A binder at this site has to grip loops in which exposed backbone groups and aromatic side chains lie between acidic residues and a strongly basic stretch. Any polar group it covers gives up water and needs a new partner. The target is a pentapeptide repeat-containing protein from Fischerella thermalis.

Target sequence: MNLSCANLRGLNLEYAHFEHANLQKADLSYTDMWCAALHSADLTGTDLSGAKLHEAVFYNANLSRANLSGAHLLDTHFDYANLTEANFRHSPNLRRKRKTS

The starting design is a 94-residue minibinder: EEGPQVFVNSPDLGKKLEIPLESKEDFFKALEEIKDAKNFYLVIFDEDGKANSLVAKNPKEAKEFREKLLEEAKKAKSVKELVERVKKLIKELQ

The two are predicted to dock like this:
Amino acid sequence: MNLSCANLRGLNLEYAHFEHANLQKADLSYTDMWCAALHSADLTGTDLSGAKLHEAVFYNANLSRANLSGAHLLDTHFDYANLTEANFRHSPNLRRKRKTS
Amino acid sequence: EEGPQVFVNSPDLGKKLEIPLESKEDFFKALEEIKDAKNFYLVIFDEDGKANSLVAKNPKEAKEFREKLLEEAKKAKSVKELVERVKKLIKELQ
């Protein structure tokens, strides 16, 4: 499935099947992707900012240079994903805080 | 406040580690935990939330990449420098 550069911003994509999809440079910002299946997808340069990715599966996905800032990542599975240069700013479920503020 | 972090998954050892990097020693401990791994997945997050990931697919790569990571980390004078050196190494190994 080729969805490169697609504008999918804000869509409800719960339980969507994107296995092996080409989503390069797509706009998936602020989507609801609860339990979405993305294993082996190409998400290079994809905008996932603010997306709800609870329980989504990115096993072996390519997320290089993807923007996941502000994404909601509870129980999101990134094992073996390429996360090179991916941006996780303000996505605390995947990162630990160093100090109490 | 968020800070640099390392994540390591070694399926053959049954280990998943999520370690905030408050000192160089935290990184060395992460590498020691996988010294016998046949394969591993490592992600390093810098203080700005930028990630870089490395896959060691087999025992040869696991040994080689772990040794290179350790060598680069030992050169660093700070956690920030360690993270930057490791990010650079990861890009070279891909």

Every complex described here is a computed model, and every outcome is a prediction from such models, not a measurement. Each step mutates the incumbent, the best binder so far, and is judged against it.

## Step 1: Y41V

In strand 3, binder Y41 hydrogen-bonds to the backbone of target F78 and A81 and rests against D79, Y80 and A81. What does Y41V do?

Result: The design ranks far worse, with no reliable bound arrangement. Valine probably lacks both the reach and the hydroxyl needed here.

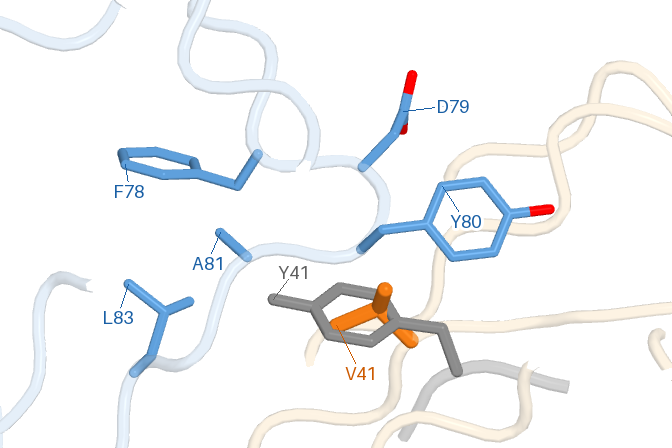
Y41V beside target F78 to A81 and L83, with the old side chain gray, the new one orange and target residues blue. Here and below, any dashes link polar atoms that lie close in one sampled model; the discussion ignores those that don't recur across predictions.

## Step 2: P20T

Binder P20, in strand 2, makes no consistent contact with the target. How does P20T fare?

Result: Predicted affinity is lower, and the binder's placement is uncertain. Contacts do not explain this; proline's rigidity may help shape the strand.

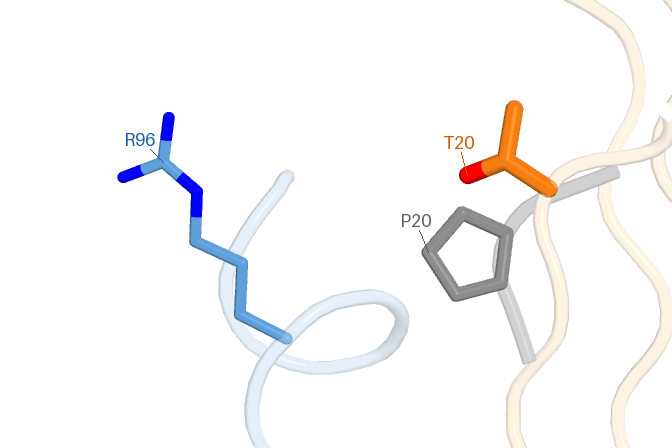
P20T with target R96.

## Step 3: K16W

Also in strand 2, binder K16 forms a salt bridge with target D79. What follows from K16W?

Result: The variant is predicted to bind far worse and cannot be placed with confidence. Tryptophan removes the positive charge and adds bulk, and either could be responsible.

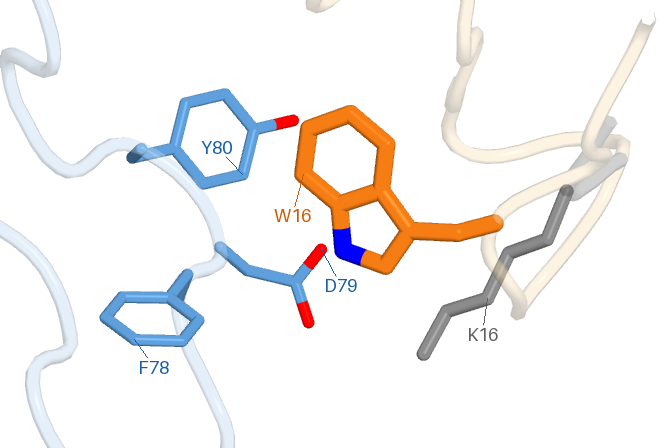
K16W laid onto the earlier design's pose, near target F78, D79 and Y80.

## Step 4: A51Y

Binder A51, in strand 4, pairs its backbone with that of target E85 and A86 and touches F88. What is the effect of A51Y?

Result: It ranks far worse, with no dependable complex. A large ring probably cannot fit where the backbones come so close.

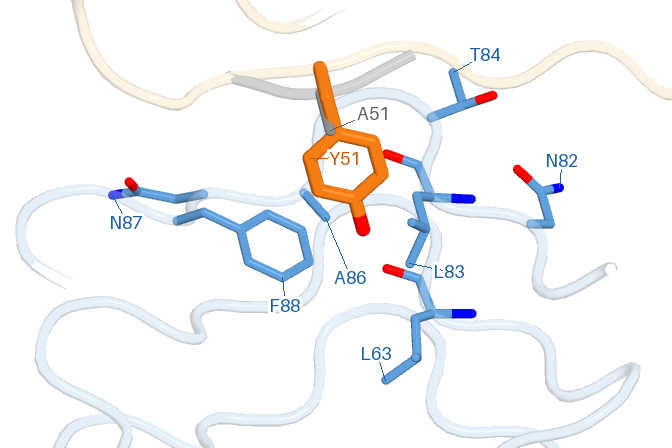
A51Y laid onto the earlier design's pose, among target residues including L83, A86 and F88.

## Step 5: G3L

In the binder's N-terminal loop, the backbone of G3 hydrogen-bonds to target R95. How does G3L compare?

Result: Predicted affinity is higher, and this design becomes the incumbent. L3 keeps that bond, pairs backbones with target R96 and lies against R96, K97 and R98. Binder E2 gains contacts with target H90 and binder Q5 bonds to target R95, although binder S53 stops packing against target L83. Leucine may steady a flexible loop while covering the hydrocarbon stems of the basic side chains.

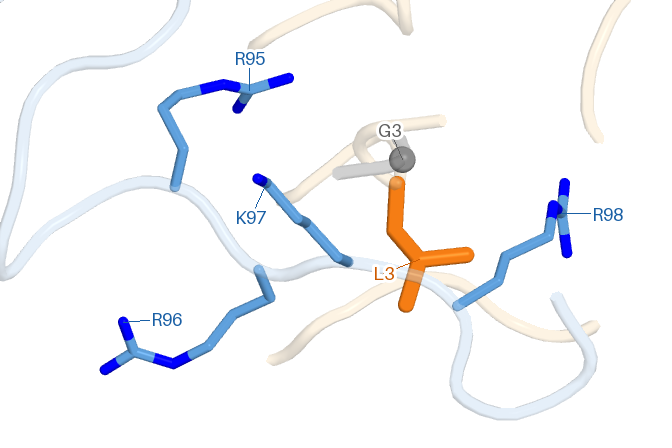
G3L alongside target R95 to R98.

## Step 6: Y41R

Binder Y41 still lies against target D79 to A81, bonding to the backbone of F78 and A81. What happens with Y41R?

Result: The design is predicted to bind far worse, and its docking is unresolved. Arginine is long and donates hydrogen bonds, yet fares like valine, suggesting a need for tyrosine's ring and precisely held hydroxyl.

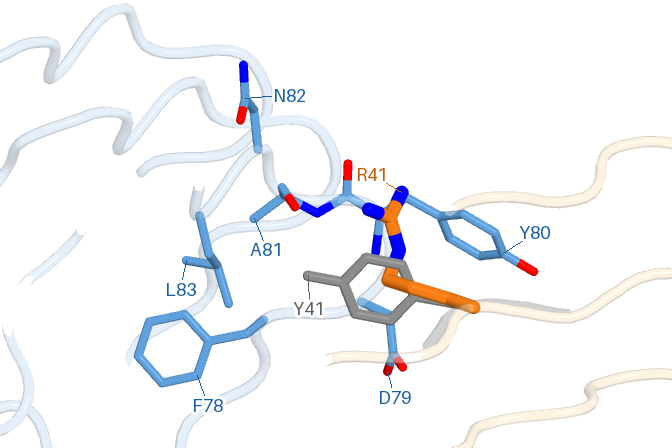
Y41R laid onto the earlier design's pose, beside target F78 to L83.

## Step 7: N52L

Binder N52, in strand 4, only grazes target L83, T84 and E85. Where does N52L rank?

Result: It ranks far worse, without a trustworthy bound structure. Such light contacts do not explain so large a loss, though this polar neighborhood may favor an amide.

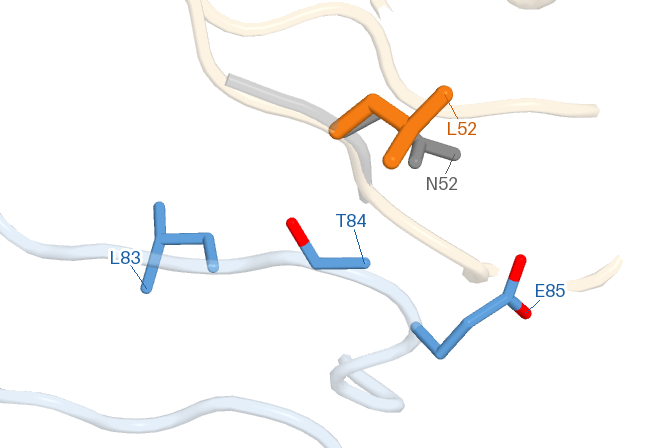
N52L near target L83, T84 and E85.

## Step 8: E1R

The binder's first residue, E1, makes a backbone-to-backbone hydrogen bond with target R98. What does the charge reversal E1R do?

Result: Predicted affinity is lower. R1 has no lasting contact, and binder E2 lets go of target H90, although contacts appear at target L83 to E85. The target's basic stretch probably repels the added positive charge.

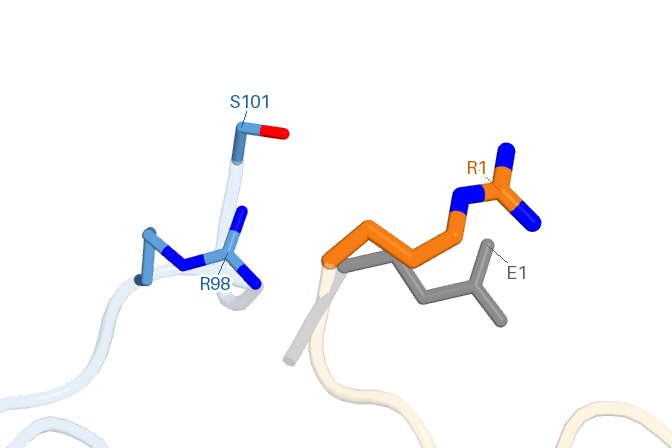
E1R with target R98 and S101.

## Step 9: E2Q

In the same loop, binder E2 forms a salt bridge with target R95, hydrogen-bonds to the side chain and backbone of H90, and touches both residues. How does E2Q perform?

Result: It ranks worse. Q2 holds no stable contact, and binder E1 and L3 lose their backbone hydrogen bonds, despite added packing at target L83 and E85. Glutamine is similar in size, so glutamate's charge probably anchors the loop.

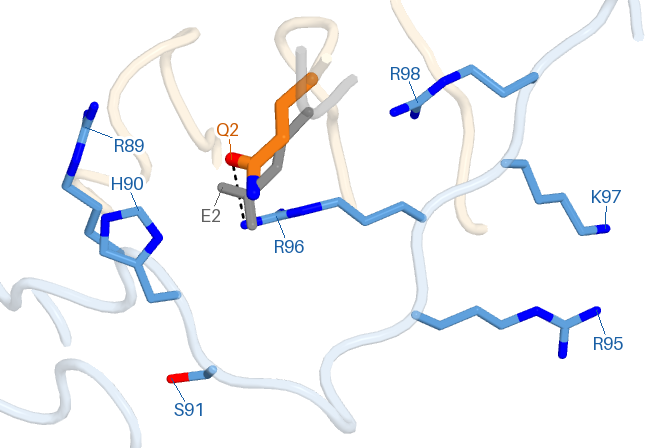
E2Q among target residues including H90, R95 and R98.

## Step 10: Q5I

In strand 1, binder Q5 hydrogen-bonds to target R95 and the backbone of L94 and R96, while lying against R95 and R96. What comes of Q5I?

Result: The variant is predicted to bind worse. I5 makes no persistent contact, and binder E1 and E2 lose contacts with target R98 and H90, respectively. The likely cause is that a hydrocarbon cannot replace the amide's hydrogen bonds.

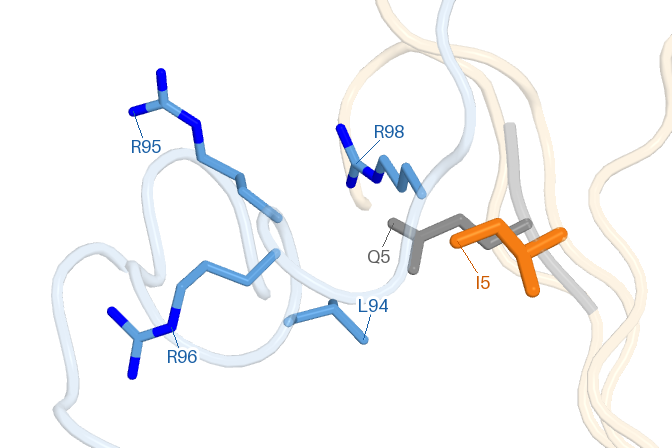
Q5I near target L94, R95, R96 and R98.

## Step 11: S53P

Binder S53, in strand 4, hydrogen-bonds to the backbone of target A81 and L83. How does the design respond to S53P?

Result: Predicted affinity is far lower, and no convincing complex emerges. Proline has neither a hydroxyl nor a backbone NH, so it probably removes these bonds and may distort the strand.

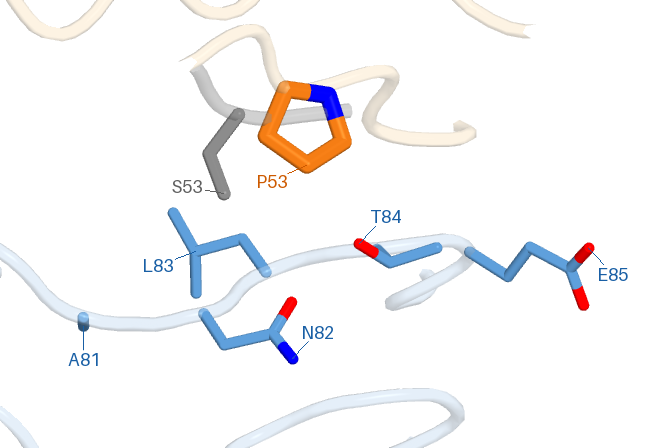
S53P beside target A81 to E85.

## Step 12: K91Y

From helix 3, binder K91 forms a salt bridge with target E85. What does K91Y change?

Result: The design ranks worse. Y91 rests against target T84 instead, which apparently does not repay the lost charge pair.

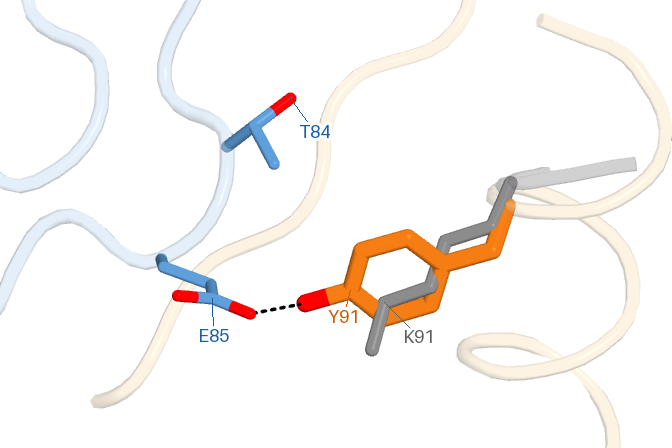
K91Y with target T84 and E85.

## Step 13: Q5T

Binder Q5 reaches from strand 1 to hydrogen-bond with target L94, R95 and R96. How does Q5T, with its shorter polar side chain, compare?

Result: Predicted affinity is lower. T5 finds no regular partner and binder E2 loses target H90, though binder S53 regains packing against target L83. Threonine and isoleucine are both shorter than glutamine and branch near the backbone, so reach probably matters as well as polarity.

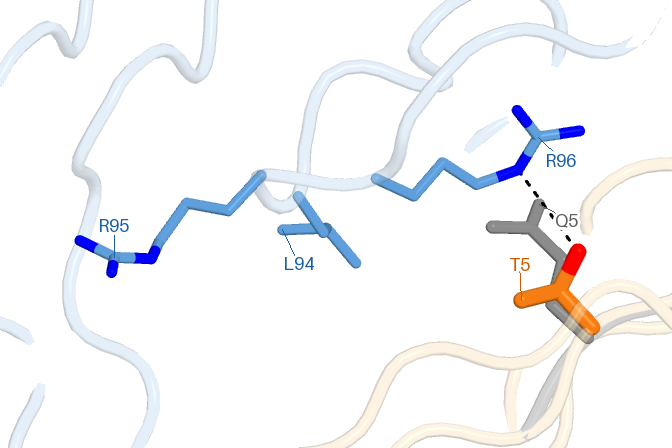
Q5T near target L94, R95 and R96.

## Step 14: K50I

In the incumbent's strand 4, K50 leans against target N87. What is the outcome of K50I?

Result: It ranks better and is carried forward. I50 contacts both target E85 and N87. Binder N52 and Q94 gain hydrogen bonds to target E85 and T84, respectively, and binder S53 packs against target L83. Isoleucine favors extended backbones and may settle this strand along the target.

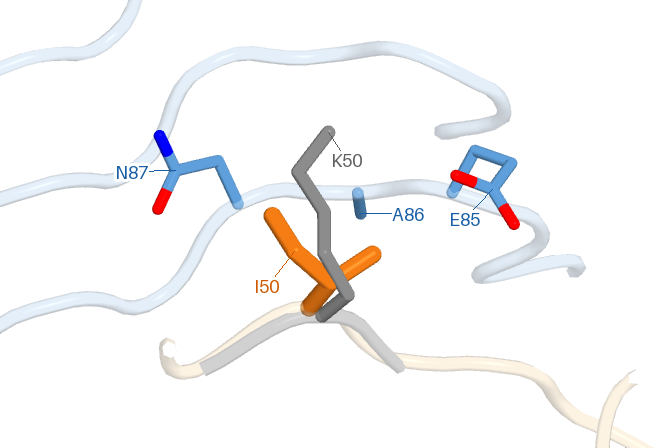
K50I beside target E85, A86 and N87.

## Step 15: F45I

Binder F45, in strand 3, sits against target F88 and L94. How does F45I fare?

Result: The variant is predicted to bind better and becomes the incumbent. I45 retains only the F88 contact. Binder N52 trades its bond to target E85 for packing against T84, and binder Q5 loses its bond to the backbone of target R96. The contacts do not explain the gain; a smaller hydrophobic side chain may seat the sheet more comfortably.

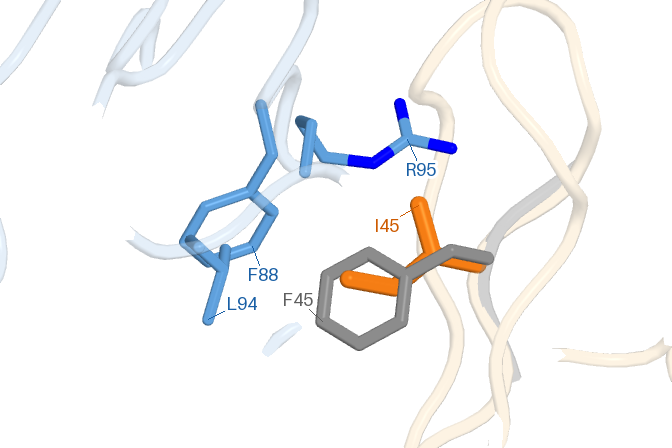
F45I with target F88, L94 and R95.

## Step 16: A51I

Binder A51 still touches target F88 and pairs backbones with E85 and A86. What does A51I do?

Result: It ranks far worse, leaving the bound arrangement in doubt. Together with A51Y, this suggests there is room for little more than a methyl group.

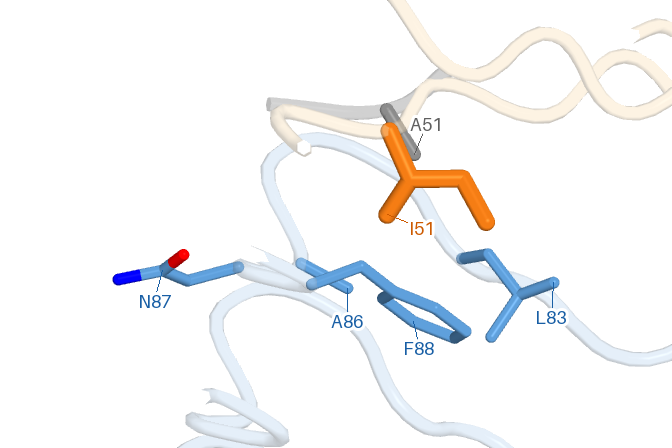
A51I near target L83, A86, N87 and F88.

## Step 17: I50K

Binder I50 lies against target E85 and N87. What happens when I50K restores lysine to strand 4, now with I45 present?

Result: Predicted affinity is lower, so I50 stays. K50 merely brushes target E85 and A86, and binder N52 loses its packing against target T84. Isoleucine's shape appears more useful here than a positive charge, with either residue at position 45.

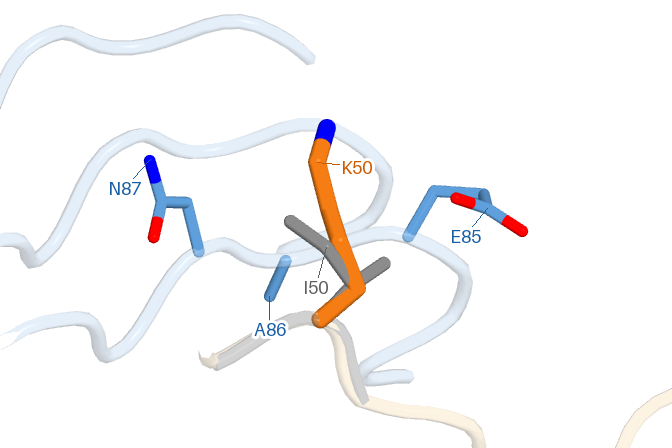
I50K beside target E85, A86 and N87.

## What the predictions favor

The best design overall is G3L/F45I/K50I, which ranks far better than the start and has a confidently modelled interface.

Final sequence: EELPQVFVNSPDLGKKLEIPLESKEDFFKALEEIKDAKNFYLVIIDEDGIANSLVAKNPKEAKEFREKLLEEAKKAKSVKELVERVKKLIKELQ

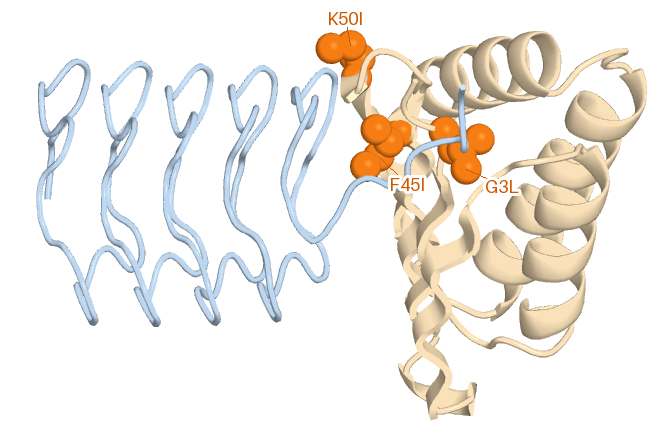
The whole final complex, with the target pale blue, the binder pale orange and side chains that differ from the start as orange spheres.

The predictions favor a binder whose strand 4 runs closely along target A81 to F88, with branched, hydrophobic I50, tiny A51, and polar N52 and S53. Next door, binder Y41 supplies a ring and hydroxyl to target F78 to A81, and isoleucine is preferred to phenylalanine at binder position 45, against target F88.

The favored charges are complementary: lysine at binder positions 16 and 91 near target D79 and E85, although K91's salt bridge is absent from the final model, and glutamate at positions 1 and 2 near the target's basic stretch. There, binder L3 provides packing and Q5 a long, hydrogen-bonding amide. Binder P20, which touches target R96 in the final model, is also worth keeping.

The predictions argue against bulk at binder position 51, leucine at 52, proline at 53, replacing Y41, shortening Q5, and removing or reversing those complementary charges.